Q: One phenylalanine stands out on this target: a large aromatic side chain on a helix, in a site that otherwise offers histidines, asparagines, a few charges and some aliphatic residues. The target is a DUF424 family protein from Candidatus Woesearchaeota archaeon, and the binder is a nanobody. What are the two starting sequences?
Target: MIFVKEHIHNNRKLLAICDGNLIGKIFEEGDKILNVSKNFYHGEPMFEKDILKLIEDNILLNIVGDESIKFALKNELIDKKGIIRIKNIPHAMLL
Starting nanobody: QVQLVESGGGLVQAGGSLRLSCAASRSIFRLLNMGWYRQAPGKQRELVADINSGGNTDYADSVKGRFTIARDNAKNTAYLQMNSLKPEDTAVYYCNAIFVGEGGNNLWGQGTQVTVSS

Structure prediction before any mutation:
Amino acid sequence: MIFVKEHIHNNRKLLAICDGNLIGKIFEEGDKILNVSKNFYHGEPMFEKDILKLIEDNILLNIVGDESIKFALKNELIDKKGIIRIKNIPHAMLL
Amino acid sequence: QVQLVESGGGLVQAGGSLRLSCAASRSIFRLLNMGWYRQAPGKQRELVADINSGGNTDYADSVKGRFTIARDNAKNTAYLQMNSLKPEDTAVYYCNAIFVGEGGNNLWGQGTQVTVSS
């Protein structure tokens, strides 16, 4: 299940979009550490159609997990080139 | 480049107190979440406390009632007040921030040693 938490950053909306099973975990690989902080990612469970209703022209996205990244790719919200992986967990942003 | 600068660690007797500080190397509006994690030898890095930009806090059960996190958004600084310290609190304490940027956008400090002697 995808979780979405809204944040305000410099008067712009940011959505933290995350696979629910990853919330609260830390993934370390070499020098890279992905912190899936509850305080940042633990929002509300949300279906893809409802997430799309929150998307607007100036939105910022912070996306973690296979399900969330697949949703973002399917809807052309991010580019594959921007995806990084830590312990095979994908992470990307729309800025 | 934004860096996190940690201070306030050291050696303290059990029952004592320390205050850790973590400051961004420059003022930026992109620090959305700040927190403290710790790592003891042979263990994984674990949450101690964090605080989001709205002031909401989260604490590990092992530190509730003893540790307090706060942030000063004007200074991009987080503080961890550690009271009633125990030998099991001995670890390297790392500051973490989540910011808006490209390429795996977690910022981590270099760590500061906290040693609690009996």

A: That phenylalanine is the target's Phe40. Beside it on the helix are the target's Lys38 and Asn39, and nearby strands supply His7, His9, Arg12, Leu14, Asn35, Leu60, Asn62 and Met93. Residues are numbered sequentially along each chain as shown, not by an antibody scheme. Every structure and every outcome discussed here is computed; none is measured, so whether any of these designs really binds is unknown.

Q: How does the starting nanobody sit on that site?

A: In the model, all three CDRs take part. In CDR1, the binder's Leu32 packs on the target's His9, Leu14 and Phe40. In CDR2, the binder's Asp50 hydrogen-bonds to the target's Ser37 and Asn39. In CDR3, the binder's Ile98 packs on Phe40, Val100 packs on Leu14 and Met93, and Asn106 hydrogen-bonds to the backbone of Asn35. This design is the first baseline.

Q: The first trial is N33L + E102L + N105R, one mutation in CDR1 and two in CDR3. What happens?

A: In the baseline, the binder's Asn33 packs on the target's Phe40, Glu102 barely reaches Leu95, and Asn105 packs on Met93. Predicted binding is about the same with the three mutations, so the baseline stays. The pose shifts: Leu33 now packs on the target's Asn39, while Leu102 and Arg105 make only marginal contacts. Binder Asp50 loses its hydrogen bond to Ser37, but binder Asn106 gains one to Asn35. Gains and losses may roughly cancel.

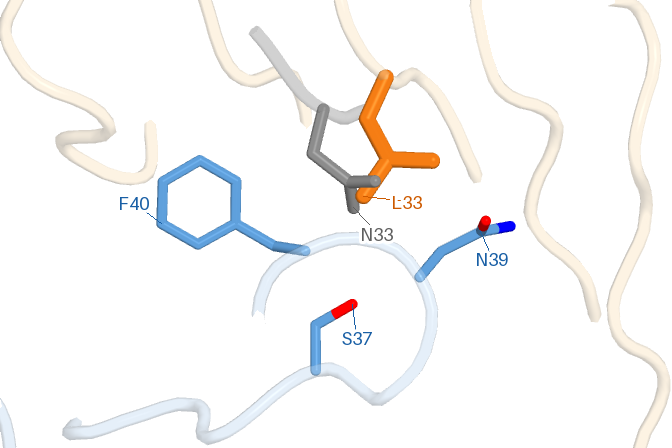
N33L from the first trial, with the old side chain gray, the new one orange, and the target's Ser37, Asn39 and Phe40 blue. Only one of the repeated predictions is pictured each time, with dashes for its possible hydrogen bonds; the text goes by what most predictions agree on, which may be fewer bonds.

Q: Next comes F29S + R30D + V100L, again on the starting design. What do those positions do?

A: The binder's Phe29, in CDR1, makes a backbone hydrogen bond to the target's His9 and packs on Asn10. Its neighbor Arg30 packs on His9, and Val100 in CDR3 packs on Leu14 and Met93. The triple mutant is computed to be favorable, and it becomes the baseline. Ser29 and Asp30 touch the target only lightly, while Leu100 packs on His9 and Leu95. The contacts don't explain the gain, and the trial can't say which mutation brings it.

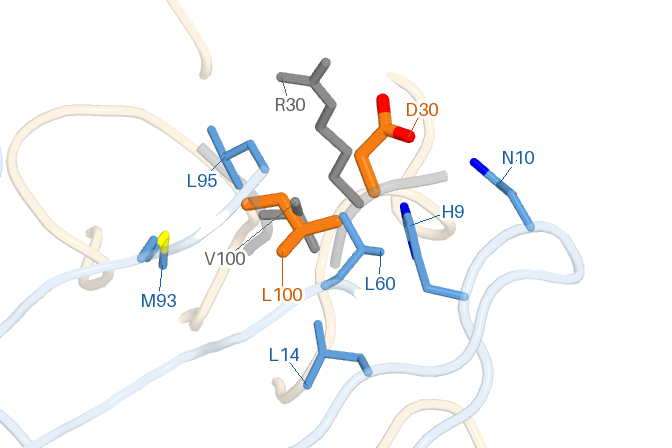
V100L and R30D, with the target's His9, Asn10, Leu14, Leu60, Met93 and Leu95.

Q: With Ser29, Asp30 and Leu100 in place, what does L100R + G103Q do?

A: The binder's Leu100 packs on the target's His9 and Leu95, and Gly103, also in CDR3, has no steady contact. The modelled interaction gets weaker, so the baseline is kept. Arg100 packs on the target's Leu60 but lies close to Arg12, and Gln103 only grazes Met93. Two positive charges near each other repel, which probably contributes, though the mutation at 103 is not tested separately.

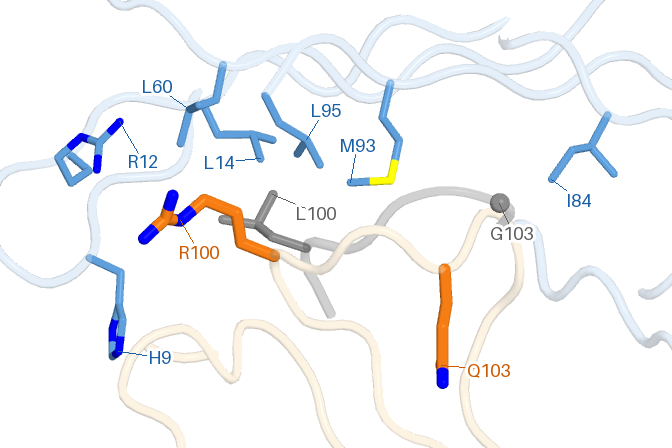
L100R and G103Q, with the target's His9, Arg12, Leu14, Leu60, Ile84, Met93 and Leu95.

Q: What about D58N + L100V?

A: The binder's Asp58, in CDR2, lightly touches the target's Lys38 and Asn39, and Leu100 packs on His9 and Leu95 as before. By the score, the pair is neither superior nor inferior, and the baseline doesn't change. Asn58 has no steady contact, and Val100 packs on the target's Leu60 instead. Valine is smaller than leucine but just as nonpolar, which may be why little is lost.

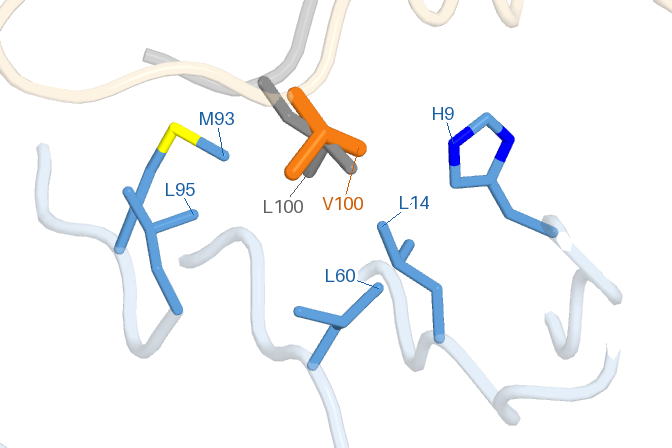
L100V, with the target's His9, Leu14, Leu60, Met93 and Leu95.

Q: The next trial is L32I + L100F. What do the old residues hold, and what follows?

A: The binder's Leu32 packs on the target's His9 and Phe40, while Leu100 packs on His9 and Leu95. Together the mutations are predicted to strengthen binding, and both join the baseline. Ile32 packs on His7, His9 and Phe40. Phe100 packs on Leu14, Phe40, Leu60 and Asn62, and binder Asp30 now forms a salt bridge with the target's Arg12. A larger, aromatic side chain at 100 can cover more nonpolar surface, a likely but unisolated reason.

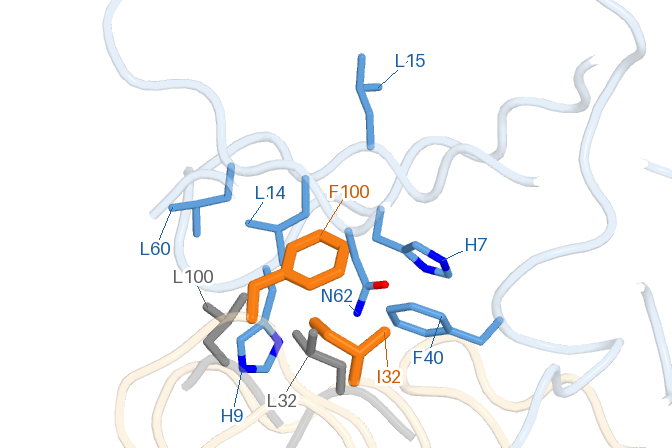
L100F and L32I, with the target's His7, His9, Leu14, Leu15, Phe40, Leu60 and Asn62.

Q: Now D30R + F100V + N105F. What is at stake?

A: The binder's Asp30 holds its salt bridge with the target's Arg12, Phe100 packs on Leu14, Phe40, Leu60 and Asn62, and Asn105 hydrogen-bonds to His91 and packs on His91 and Met93. Predicted binding is weaker, and the baseline stands. Arg30 packs on His9, Val100 keeps only Leu14 and Leu60, and Phe105 packs on Ile84. Swapping an acid for a base rules out the salt bridge with Arg12, a plausible part of the loss, but the three mutations arrive together.

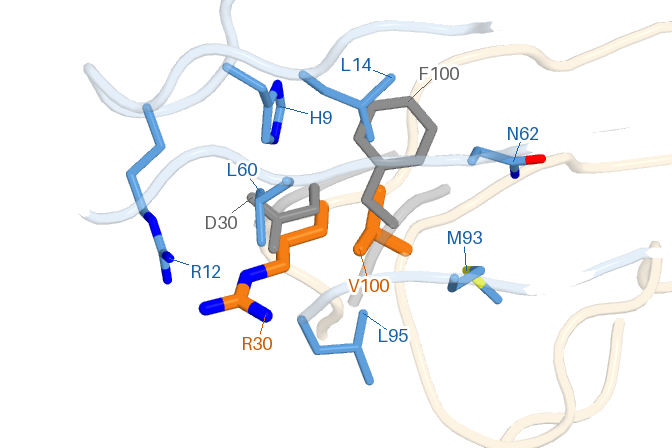
F100V and D30R, with the target's His9, Arg12, Leu14, Leu60, Asn62, Met93 and Leu95.

Q: What if position 100 changes alone, as F100P?

A: Here too, the binder's Phe100 starts out packed on the target's Leu14, Phe40, Leu60 and Asn62. The score barely moves, so the baseline is unchanged. Pro100 packs only on His9, and the salt bridge between binder Asp30 and target Arg12 disappears, as do the backbone hydrogen bonds from Ser29. In return, binder Asn105 hydrogen-bonds to the backbone of Asn35 and packs on Tyr41. Those gains may offset the losses, but the contacts alone don't settle it.

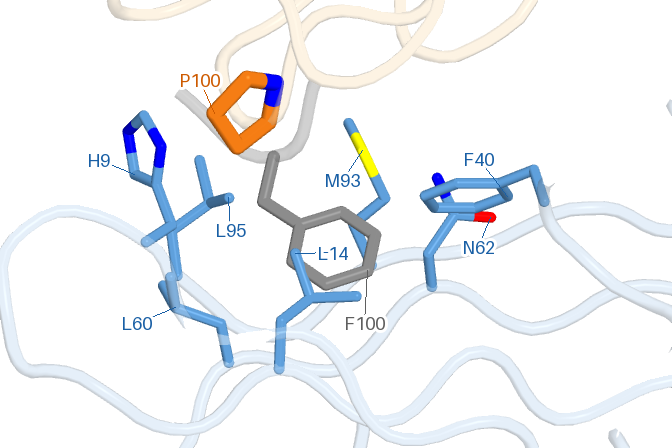
F100P, with the target's His9, Leu14, Phe40, Leu60, Asn62, Met93 and Leu95.

Q: Another single mutation is D50L, in CDR2. What does it replace?

A: The binder's Asp50 hydrogen-bonds to the target's Ser37 and Asn39 and packs on Asn39. The mutation is computed to be strongly unfavorable, and the baseline keeps Asp50. With Leu50 the prediction doesn't settle on a reliable complex, so there are no new contacts to interpret. Leucine's side chain can't form hydrogen bonds, which probably matters beside a serine and an asparagine.

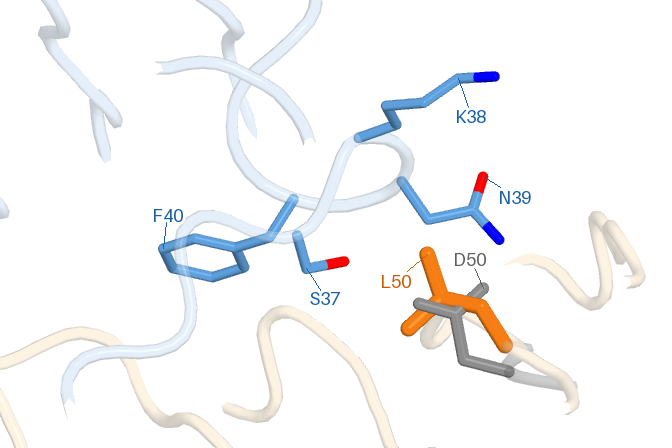
D50L, laid onto the earlier design's pose, with the target's Ser37, Lys38, Asn39 and Phe40.

Q: Then D58Y + F100L. What do these two touch?

A: The binder's Asp58 now forms a salt bridge with the target's Lys38, and Phe100 still packs on Leu14, Phe40, Leu60 and Asn62. The double mutant is inferior by the score, so the baseline holds. Tyr58 only brushes Lys38 and Asn39, while Leu100 packs on Leu14, Leu60 and Leu95. Tyrosine lacks the negative charge needed for the salt bridge, a likely contributor, though the trial doesn't separate the two positions.

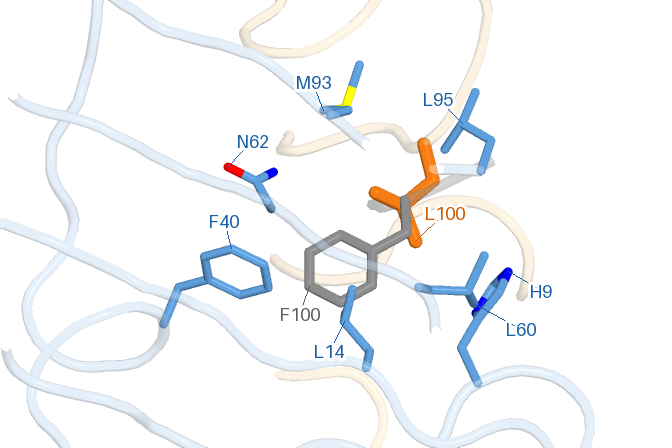
F100L, with the target's His9, Leu14, Phe40, Leu60, Asn62, Met93 and Leu95.

Q: N106Q comes alone, near the end of CDR3. What does it change?

A: In the current baseline, the binder's Asn106 only lightly touches the target's Ile33, Leu34 and Asn35. The modelled interaction gets much stronger, and Gln106 enters the baseline. It hydrogen-bonds to both the backbone and the side chain of Asn35 and packs on it. The pose shifts as well: binder Asn33 now hydrogen-bonds to Asn39, while the salt bridge from Asp30 is lost. Glutamine carries the same amide as asparagine on a longer side chain, and that extra reach probably helps.

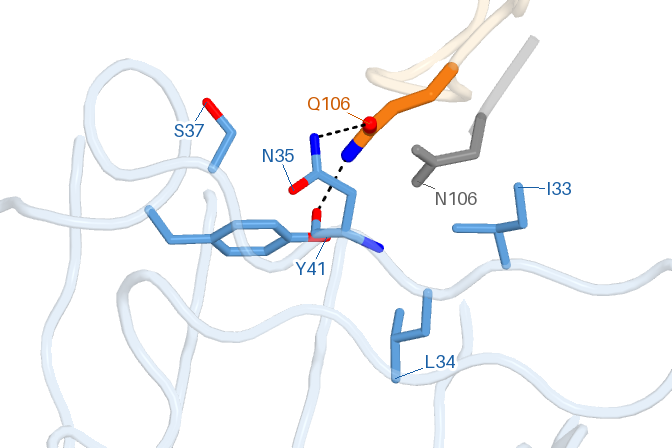
N106Q, with the target's Ile33, Leu34, Asn35, Ser37 and Tyr41.

Q: On that design, what does E102Y + N105I do?

A: Both positions are in CDR3. The binder's Glu102 barely reaches the target's Met93, and Asn105 packs on the same residue. The pair is predicted to strengthen binding, and it joins the baseline. Yet Tyr102 makes only slight contact with Met93 and Leu95, Ile105 has no steady contact, and a backbone hydrogen bond from binder Gly104 to Asn62 is lost. The contacts don't account for the improvement, and neither mutation can claim it.

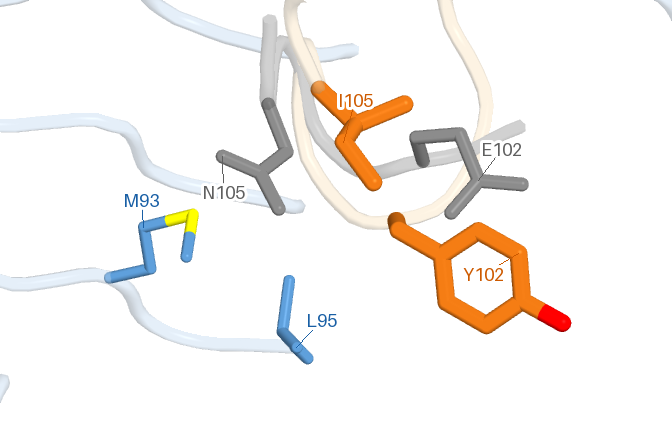
E102Y and N105I, with the target's Met93 and Leu95.

Q: What does I32L do, reversing one earlier change by itself?

A: The binder's Ile32 packs on the target's His7 and Phe40. Predicted binding is essentially unchanged, so Ile32 stays in the baseline. Leu32 packs on the same two residues. Leucine and isoleucine are equally sized and similarly nonpolar, so they seem interchangeable here.

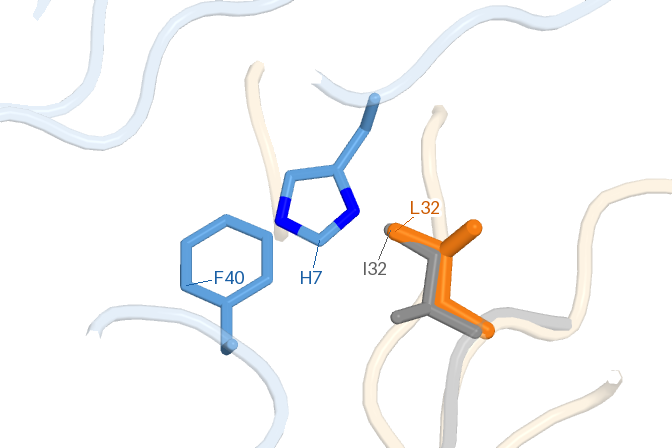
I32L, with the target's His7 and Phe40.

Q: And N33K + D50L + I51Y?

A: The binder's Asn33 hydrogen-bonds to the target's Asn39 and packs on it, Asp50 also hydrogen-bonds to Asn39, and Ile51 barely meets that residue. The triple mutant is predicted to weaken binding severely, and the baseline remains. No dependable complex is predicted, so new contacts can't be read. Loss of the acid at 50 probably contributes, since D50L alone does similar damage in an earlier baseline. The shares of the other two are unknown.

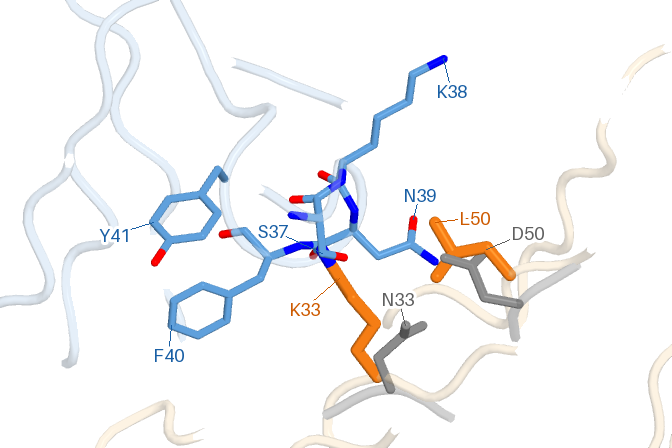
N33K and D50L, laid onto the earlier design's pose, with the target's Ser37, Lys38, Asn39, Phe40 and Tyr41.

Q: Does D50Y, a polar aromatic at the same place, behave differently?

A: The residue it replaces, the binder's Asp50, hydrogen-bonds to the target's Asn39. Predicted binding is far weaker, and Asp50 is retained. Tyr50 does pack on Asn39, but the hydrogen bond is gone and the pose shifts. Binder Ile32 loses its packing on His7, and Tyr37 loses its packing on Asn35. Tyrosine is much bulkier than aspartate and uncharged, so it probably can't fill the same role.

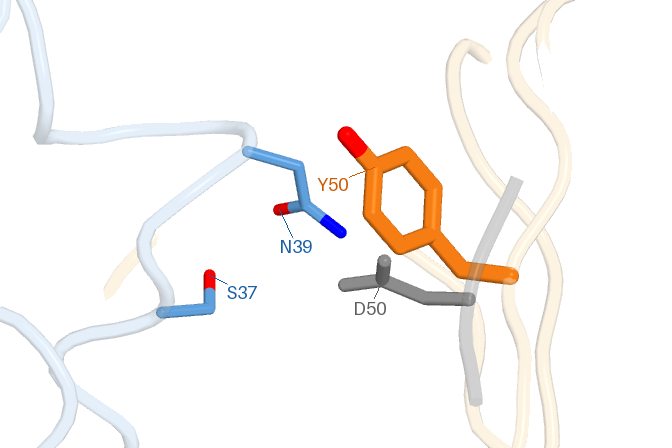
D50Y, with the target's Ser37 and Asn39.

Q: What about I51E + G104F, one mutation in CDR2 and one in CDR3?

A: The binder's Ile51 barely touches the target's Asn39, and Gly104 lightly touches Leu14, Phe40 and Asn62. The pair is markedly inferior by the score, so the baseline stays. Glu51 still barely touches Asn39, whereas Phe104 packs on Leu14, Phe40 and Leu60. Meanwhile, binder Asn33 loses its contacts with Asn39. Phenylalanine needs far more room than glycine, which may disturb the neighboring contacts, but Glu51 can't be ruled out as a cause.

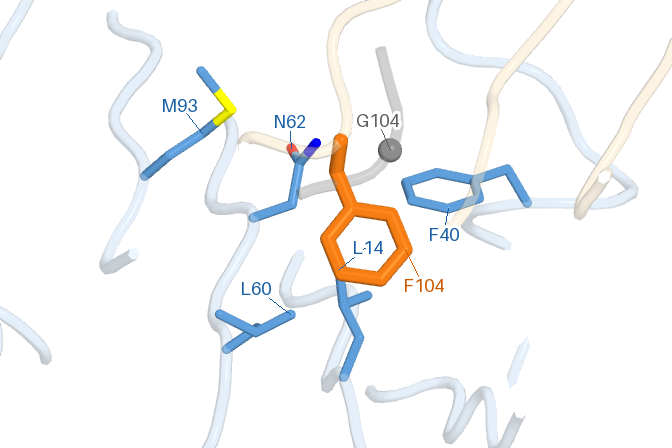
G104F, with the target's Leu14, Phe40, Leu60, Asn62 and Met93.

Q: Is the much smaller G104A tolerated?

A: The binder's Gly104 makes the same light contacts with the target's Leu14, Phe40 and Asn62. The mutation is computed to be unfavorable, and the glycine stays. Ala104 actually packs on Phe40, so the contacts don't explain the loss. Even a small side chain may be too much at this position.

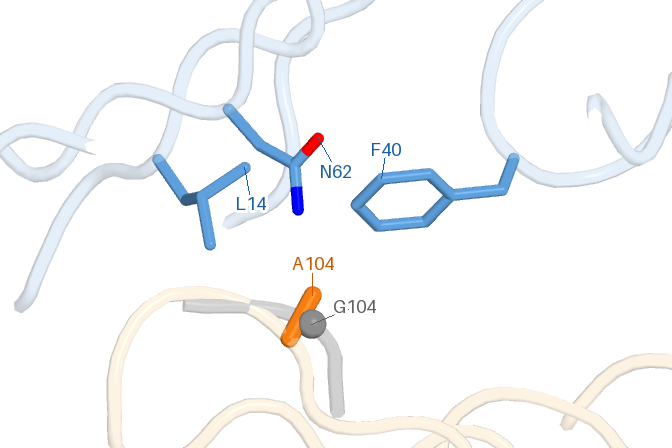
G104A, with the target's Leu14, Phe40 and Asn62.

Q: And when I98L joins it, as I98L + G104A?

A: The binder's Ile98 packs on the target's Phe40, next to Gly104's light contacts. The modelled interaction gets much weaker, and the baseline is unchanged. Leu98 and Ala104 both pack on Phe40, and binder Asp30 gains a hydrogen bond to His9, but Ile32 loses His7. Since G104A alone costs less, I98L appears to add to the harm. The contacts don't clearly show why.

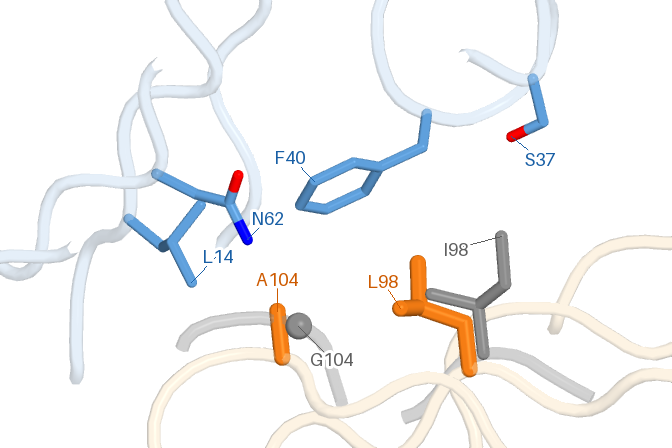
G104A and I98L, with the target's Leu14, Ser37, Phe40 and Asn62.

Q: What of D30L + N96H + Y102W?

A: The binder's Asp30 packs on the target's His9, Asn96 in CDR3 barely touches Asn35, and Tyr102 barely touches Met93 and Leu95. The trio is computed to be highly unfavorable, so the baseline is kept. No reliable pose emerges, which leaves no contacts to compare. Leucine removes the negative charge at 30, one possible factor among three.

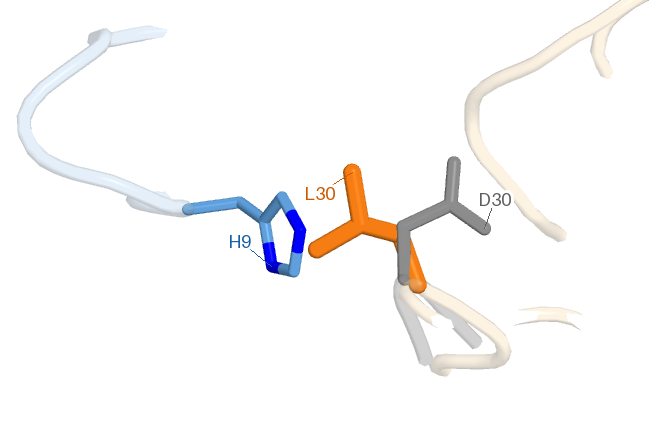
D30L, laid onto the earlier design's pose, with the target's His9.

Q: Which design stands as the best?

A: It is the baseline set by E102Y + N105I, which differs from the start by F29S, R30D, L32I, V100F, E102Y, N105I and N106Q. Its predicted binding is far stronger than the starting design's, with a confidently modelled interface.
Final nanobody: QVQLVESGGGLVQAGGSLRLSCAASRSISDLINMGWYRQAPGKQRELVADINSGGNTDYADSVKGRFTIARDNAKNTAYLQMNSLKPEDTAVYYCNAIFFGYGGIQLWGQGTQVTVSS

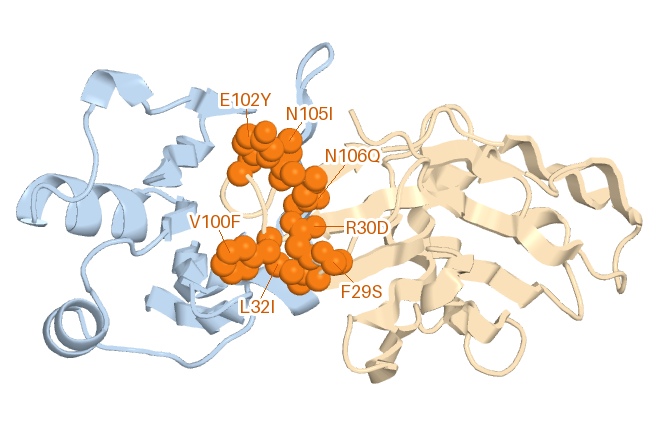
The whole final complex, with the target pale blue, the binder pale orange, and the side chains that differ from the start shown as orange spheres.

Q: What, then, does this target want from a binder?

A: The predictions favor a polar grip on the target's Asn39 and Asn35, with nonpolar packing around Phe40 between them. Binder position 50 needs aspartate: leucine and tyrosine each fail badly there alone. Position 106 favors glutamine, whose benefit over asparagine is isolated and large.

Around Phe40, position 32 accepts isoleucine or leucine, and position 98 appears to prefer isoleucine. Position 100 leans toward a large nonpolar side chain such as phenylalanine, which also packs on Leu14 and Leu60 in the final design. That lesson is softer, because proline alone scores about the same and the other changes there come in combinations. Arginine at 100, near the target's Arg12, looks unwise.

Position 104 is best left as glycine. Aspartate at 30 appears in the better designs, and arginine or leucine there accompanies losses, but never in isolation. Tyr102 and Ile105 are favored only as a pair, for reasons the contacts don't reveal. Above all, the predictions advise against trading the polar contacts with Asn39 for bulk or greasiness: more packing doesn't always mean stronger predicted binding.